Biochemist: The target is uracil-DNA glycosylase: MTTCKWFAVCPMRRYYEQGKLDQKWIENYCKGDNQNCQRYQMEENGEPHPDYMLPDGSLDESLKKNI

The starting nanobody, numbered sequentially rather than by an antibody scheme, is: EVQLVESGGGLVQPGGSLRLSCAASGRTFSIDPMAWYRQAPGKGRELVAGIYRSGETYYADSVKGRFTISRDNAKNTLYLQMNSLRPEDTAVYYCAARYYYDDDDYYGERMNRTYWGQGTLVTVSS

Here is the predicted structure of the unmutated complex.
């Protein structure tokens, strides 16, 4: 499987399309190693998490915005 | 309690149409985006279409031009108009939505969680 099942509802897709997210995150996690994505793991566990949390679990506050 | 309830599935002949609905309920600050996924027997779930509160939409290539997603923001209800149905559209269709629990926009610290509905079966067969 190459594309994360949550990708379509994930903020990472929207940030990338807006030019705010480096494509390496999409390539390495969303279209790569989905199972190591912290956002994926938290979705599978039903754990709320911020929109600006990157796939490695780090927070990129430059991505904060009101949605 | 959070609920996403799909309806409108059924049996239809190839070339036919169906309209799916998903009613979202439960306490929340907001719901954004809402999306339809589907899962055919023996396969994984895949995106069908998604829509933001803004009205911006996105579609899987396999359904572009045949399916139309829409939402009623006041009712938190999601719709999928499916036209020109094909046997390969046969699947259980799931509503998915991201629920935001608190308004924490001061620092952009929205906490959210995605929920699924229980699904509605669409069968396209002659």
């Amino acid at each position: 499987m190459t594309t994360c099942k949550w990708f379509a509802v994930c903020p990472m897709r929207r940030y990338y399309e807006q030019g705010k997210l480096d494509q390496k995150w999409i390539e390495n996690y969303c279209k790569g190693d989905n199972q190591n994505c912290q956002r994926y793991q938290m979705e599978e566990n039903g754990e709320p998490h911020p929109d600006y949390m990157l796939p490695d679990g780090s927070l990129d506050e430059s991505l904060k915005k009101n949605i | 309690e959070v609920q996403l309830v799909e309806s409108g599935g059924g049996l239809v002949q190839p070339g036919g149409s169906l309209r799916l609905s998903c009613a979202a309920s439960g306490r929340t600050f907001s719901i954004d985006p809402m999306a339809w996924y589907r899962q055919a027997p023996g396969k994984g779930r895949e995106l069908v279409a998604g829509i933001y509160r803004s009205g911006e939409t996105y579609y899987a290539d396999s359904v572009k031009g045949r399916f139309t997603i829409s939402r009623d923001n006041a009712k938190n209800t999601l719709y999928l108009q499916m036209n020109s149905l094909r046997p390969e559209d046969t699947a259980v269709y799931y509503c998915a939505a991201r629920y935001y629990y608190d308004d924490d926009d001061y620092y952009g610290e929205r906490m959210n969680r995605t929920y699924w509905g229980q699904g509605t079966l669409v069968t396209v067969s002659s």

Structural biologist: All structures and binding effects here are computed, not measured.

Biochemist: What does Y101F do in the binder's CDR3?

Structural biologist: Y101 only grazes target P48. The mutation is expected to help, and this variant becomes the template, the design we build on. F101 packs against P48, plausibly because a less polar side chain suits proline, though contacts also shift elsewhere.

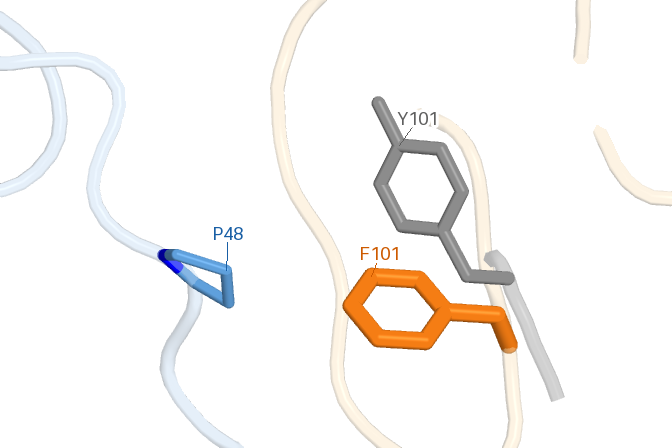
Y101F beside target P48, with the old side chain gray, the new one orange and target residues blue. Here and below, any dashes link polar atoms that lie close in one sampled model; the text goes by what most predictions agree on, which may be fewer bonds.

Biochemist: And T114V, also in CDR3?

Structural biologist: The threonine rests on target W6 and hydrogen-bonds to target E43. Valine gives a better predicted binder and is kept. It gives up that hydrogen bond but still meets W6, suggesting that nonpolar packing is worth more here than the hydroxyl.

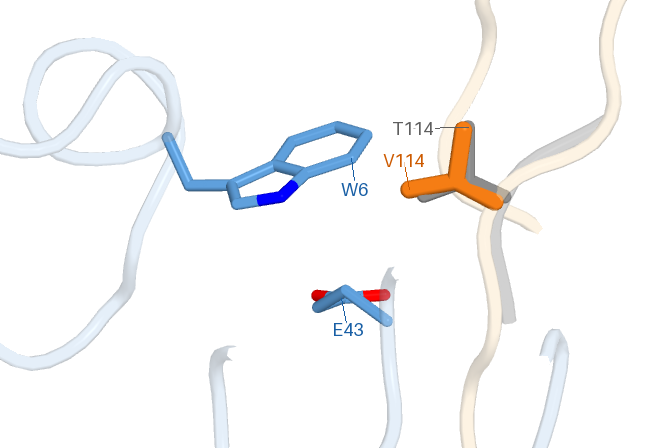
T114V with target W6 and E43.

Biochemist: What about R98N+E109F in the same loop?

Structural biologist: R98 forms a salt bridge with target E43 and bonds to the target's V9 backbone, while E109 engages target Y52 and K64. This variant is far less likely to bind, by the model. It has no reliable placement, so blaming the lost charge pairs is only an inference.

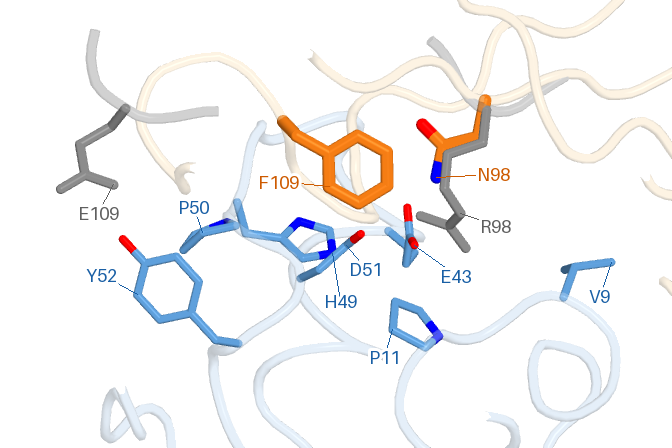
R98N+E109F laid onto the template's pose, near target V9, E43 and Y52.

Biochemist: How does Y52I fare in CDR2?

Structural biologist: The binder's Y52 bonds to the backbone of target A8 and lies against target R14. Isoleucine is expected to hurt badly. Its contacts are uncertain, but it offers neither a hydroxyl nor a flat ring to lay against arginine.

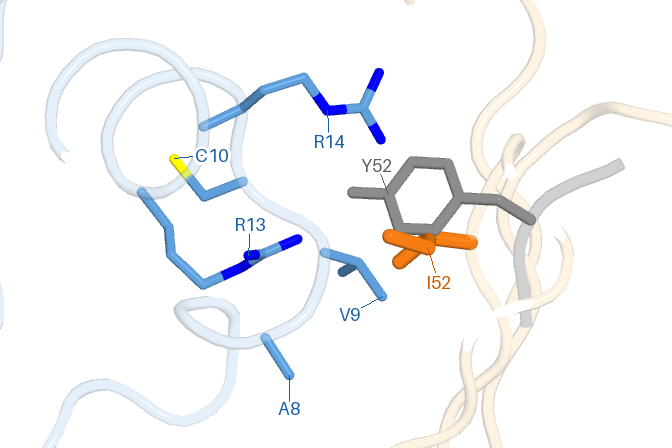
Y52I near target A8, R13 and R14.

Biochemist: Back in CDR3, what of R98F+R110H?

Structural biologist: R98 holds target V9 and E43, whereas R110 just brushes target P50 and D51. The pair is far inferior by the score, with no dependable pose. Phenylalanine cannot replace the salt bridge, although the histidine may matter too.

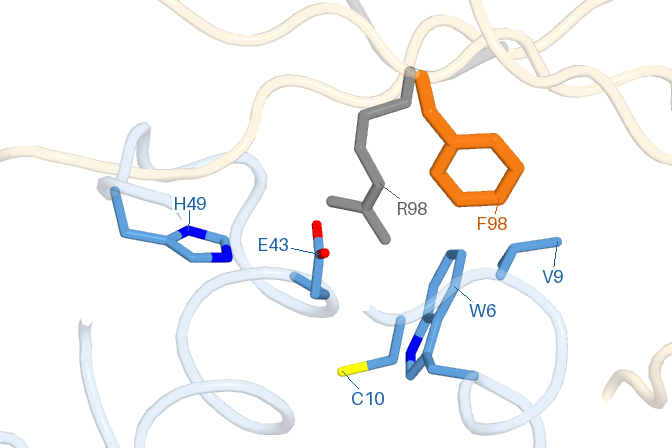
R98F overlaid on the template's pose, with target W6, V9 and E43.

Biochemist: And R113T?

Structural biologist: This CDR3 arginine lies along target G46 and P48, bonding to the G46 backbone. Threonine makes a much poorer predicted binder. The model cannot place it with confidence, but a short side chain may fail to span that target loop.

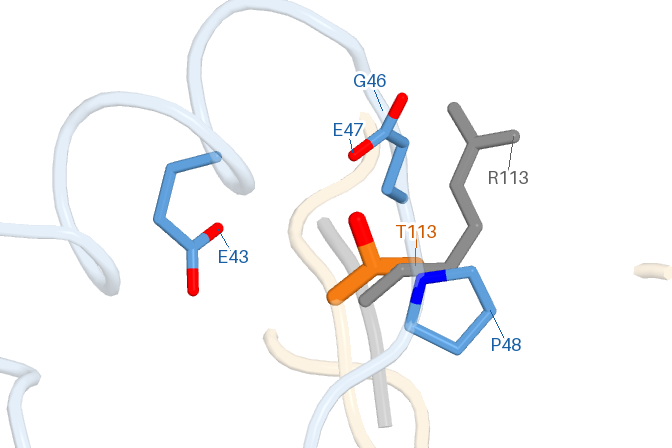
R113T beside target G46, E47 and P48.

Biochemist: What happens with Y100K?

Structural biologist: Y100, in CDR3, both packs against target D51 and hydrogen-bonds to it. By the model, binding becomes much less likely. No trustworthy pose emerges; lysine could in principle pair with aspartate, but charge apparently cannot substitute for tyrosine's fit.

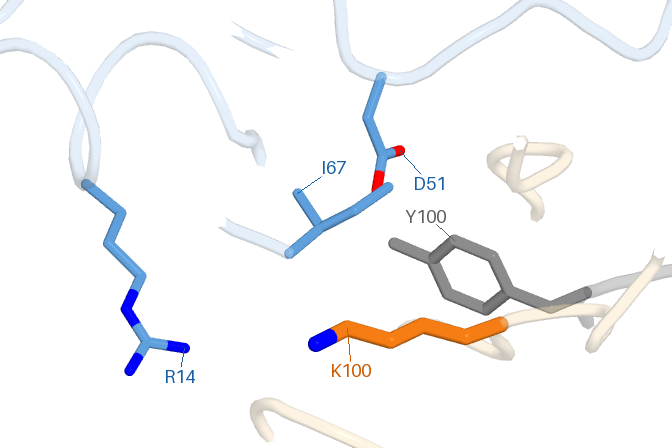
Y100K with target R14, D51 and I67.

Biochemist: Suppose we take E56S+R98E+Y100I+R110K together?

Structural biologist: E56 in CDR2 pairs with target R13 and R14. R98 pairs with target E43, Y100 bonds to target D51, and R110 makes little contact. The set is expected to hurt severely, and its geometry is unresolved. Glutamate at 98 might repel E43, but no single mutation can be blamed.

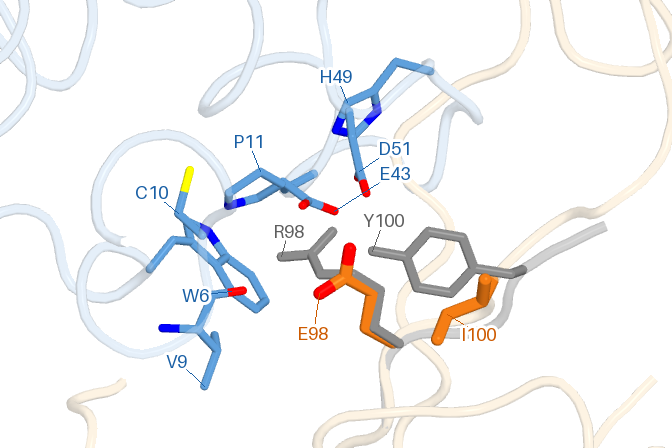
R98E+Y100I laid onto the template's pose, near target V9, E43 and D51.

Biochemist: What does R98N do alone?

Structural biologist: The arginine reaches target V9 and E43, despite the like charge of target R39 nearby. The variant is inferior by the score. Asparagine only skims target V9 and P11, and binder F101 leaves target P48, although binder D32 gains a salt bridge to target R14. Position 98 probably needs both length and positive charge.

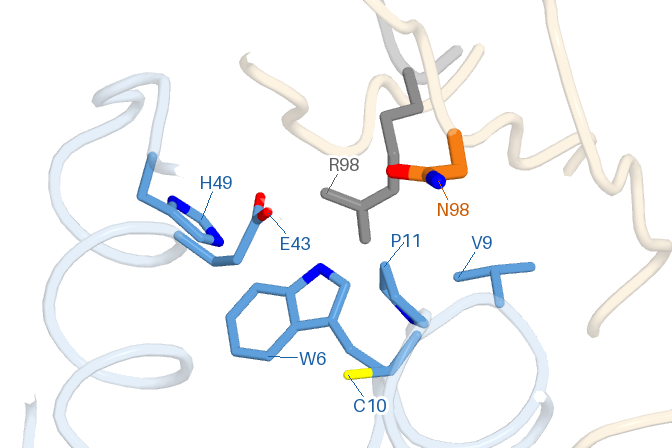
R98N among target V9, P11 and E43.

Biochemist: And R113T+V114T?

Structural biologist: R113 contacts target G46 and P48, and V114 sits on target W6. This is a poorer predicted binder, so the template stands. T114 keeps W6 and regains its bond to target E43, while T113 retains only P48. Losing G46 is a plausible cost, consistent with R113T alone.

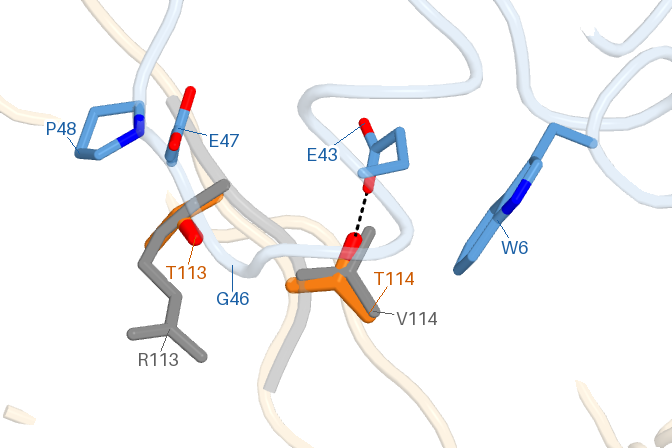
R113T+V114T with target W6, E43, G46 and P48.

Biochemist: How about Y52D in the binder?

Structural biologist: Again the tyrosine starts against target A8 and R14. Aspartate is expected to hurt. It forms a salt bridge with target R13 but sits near the negative target E17, while binder R53 approaches the positive target R14. As with isoleucine, the missing ring and hydroxyl may be the problem.

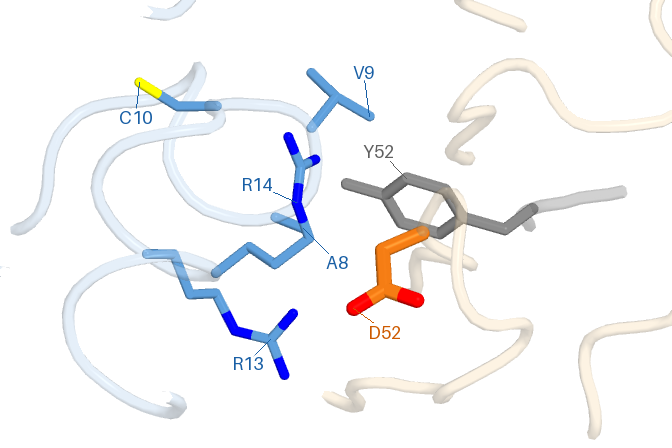
Y52D near target A8, R13 and R14.

Biochemist: What about Y100F+R113K in CDR3?

Structural biologist: Y100 hydrogen-bonds to target D51, and R113 to the backbone of target G46. By the model, this variant is far less likely to bind, and its placement is uncertain. The ring and the positive charge both survive, so the tyrosine hydroxyl, the arginine guanidinium or both may be what counts.

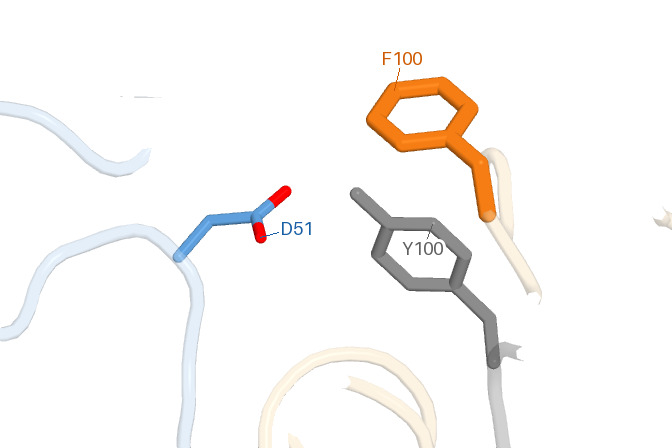
Y100F overlaid on the template's pose, beside target D51.

Biochemist: What follows from M111Y in CDR3?

Structural biologist: Methionine stretches across target P48, H49 and P50. The score rates this variant far inferior. Tyrosine touches only P48, perhaps because a rigid ring cannot follow the loop as a flexible chain does.

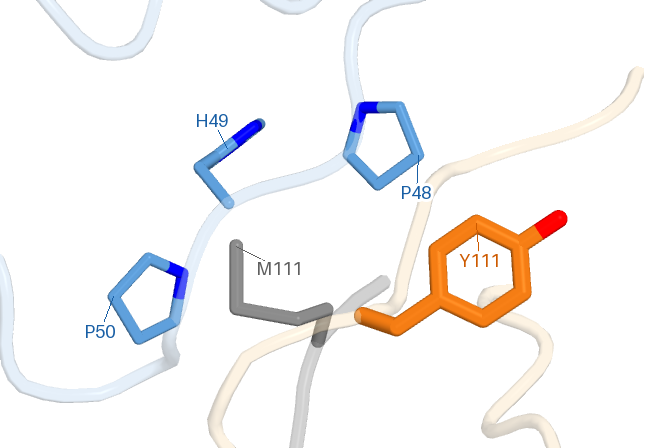
M111Y with target P48, H49 and P50.

Biochemist: And the combination E56D+M111R+N112S+V114N?

Structural biologist: E56 pairs with target R13 and R14, close to target E17. In CDR3, M111 covers target P48 through P50, N112 bonds to target H49 and D51, and V114 meets target W6. The result is a better predicted binder and becomes the template. D56 has no stable contact, and R111 lies along P48 and H49. S112 keeps a backbone bond to H49 and the bond to D51, while N114 touches target W6, V9 and E43. Binder D32 also regains its salt bridge with target R14. Less repulsion from E17 or broader packing at 114 could contribute, but the four effects cannot be separated.

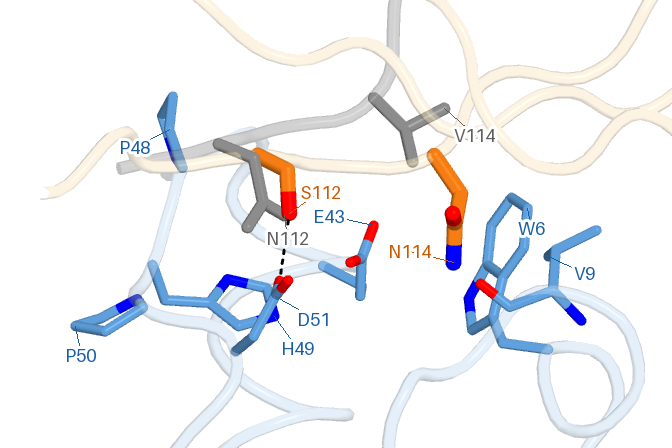
N112S+V114N with target W6, V9, E43, H49 and D51.

Biochemist: How does F101V+N114V compare?

Structural biologist: F101 rests on target P48, and N114 on target W6, V9 and E43. The variant is superior by the score, and both mutations are carried forward. The valines keep those partners. Binder R110 gains hydrogen bonds to target Y15, D51 and K64, while binder R98 loses one to target H49 and binder E109 stops packing against target Y52. Compact nonpolar side chains may let CDR3 settle better, though neither mutation alone can take the credit.

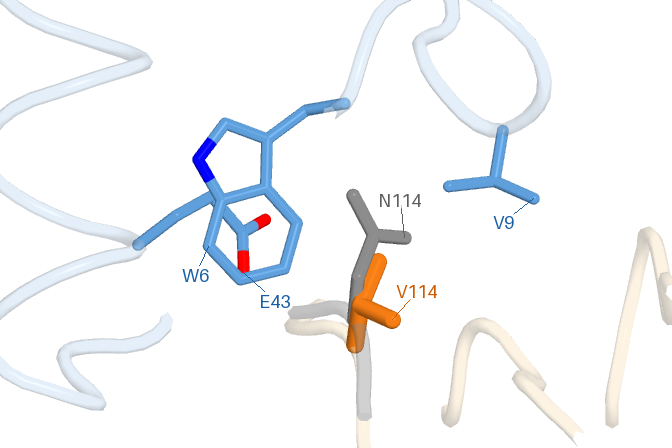
N114V among target W6, V9 and E43.

Biochemist: What does D32W do in CDR1?

Structural biologist: The aspartate forms a salt bridge with target R14. Tryptophan is expected to hurt greatly, so the template is unchanged. W32 finds no lasting partner, and binder R110 loses its hold on target Y15 and K64. The missing charge pair is a likely cause, but it does not directly explain the shift in CDR3.

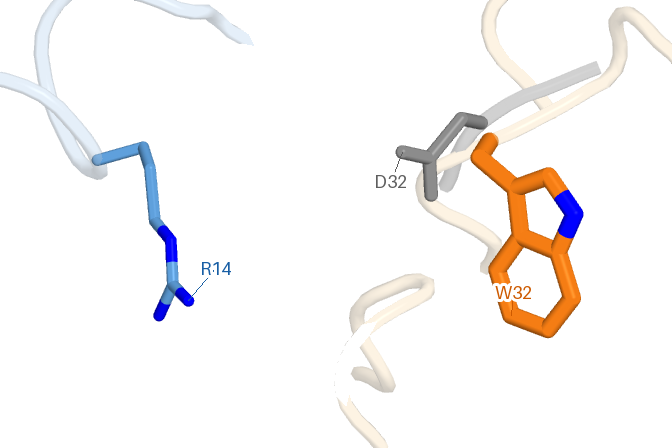
D32W beside target R14.

Biochemist: Which design comes out best overall?

Structural biologist: The one carrying E56D+Y101V+M111R+N112S+T114V relative to the start. It is a far better predicted binder than the starting nanobody, with a confidently modelled interface. Its sequence is: EVQLVESGGGLVQPGGSLRLSCAASGRTFSIDPMAWYRQAPGKGRELVAGIYRSGDTYYADSVKGRFTISRDNAKNTLYLQMNSLRPEDTAVYYCAARYYVDDDDYYGERRSRVYWGQGTLVTVSS

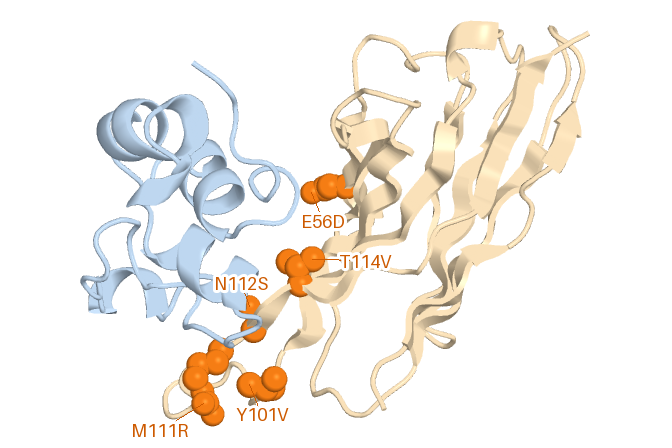
The whole final complex, with the target pale blue, the binder pale orange and side chains that differ from the start as orange spheres.

Biochemist: So what does this target want from a binder?

Structural biologist: The predictions favor an interface carried mainly by CDR3: arginine at 98 to reach target E43 and the V9 backbone, tyrosine at 100 for target D51, and arginine at 113 along target G46 and P48. Around these, they favor a long, flexible side chain at 111, a small polar one at 112 for target D51, and nonpolar ones such as valine at 101 and 114, against target P48 and W6. Outside CDR3, they favor tyrosine at 52 and aspartate at 32, both facing target R14. They argue against shortening the arginines at 98 and 113, replacing the tyrosines at 52 and 100 even with a seemingly complementary charge, or putting bulky rings at 32 or 111.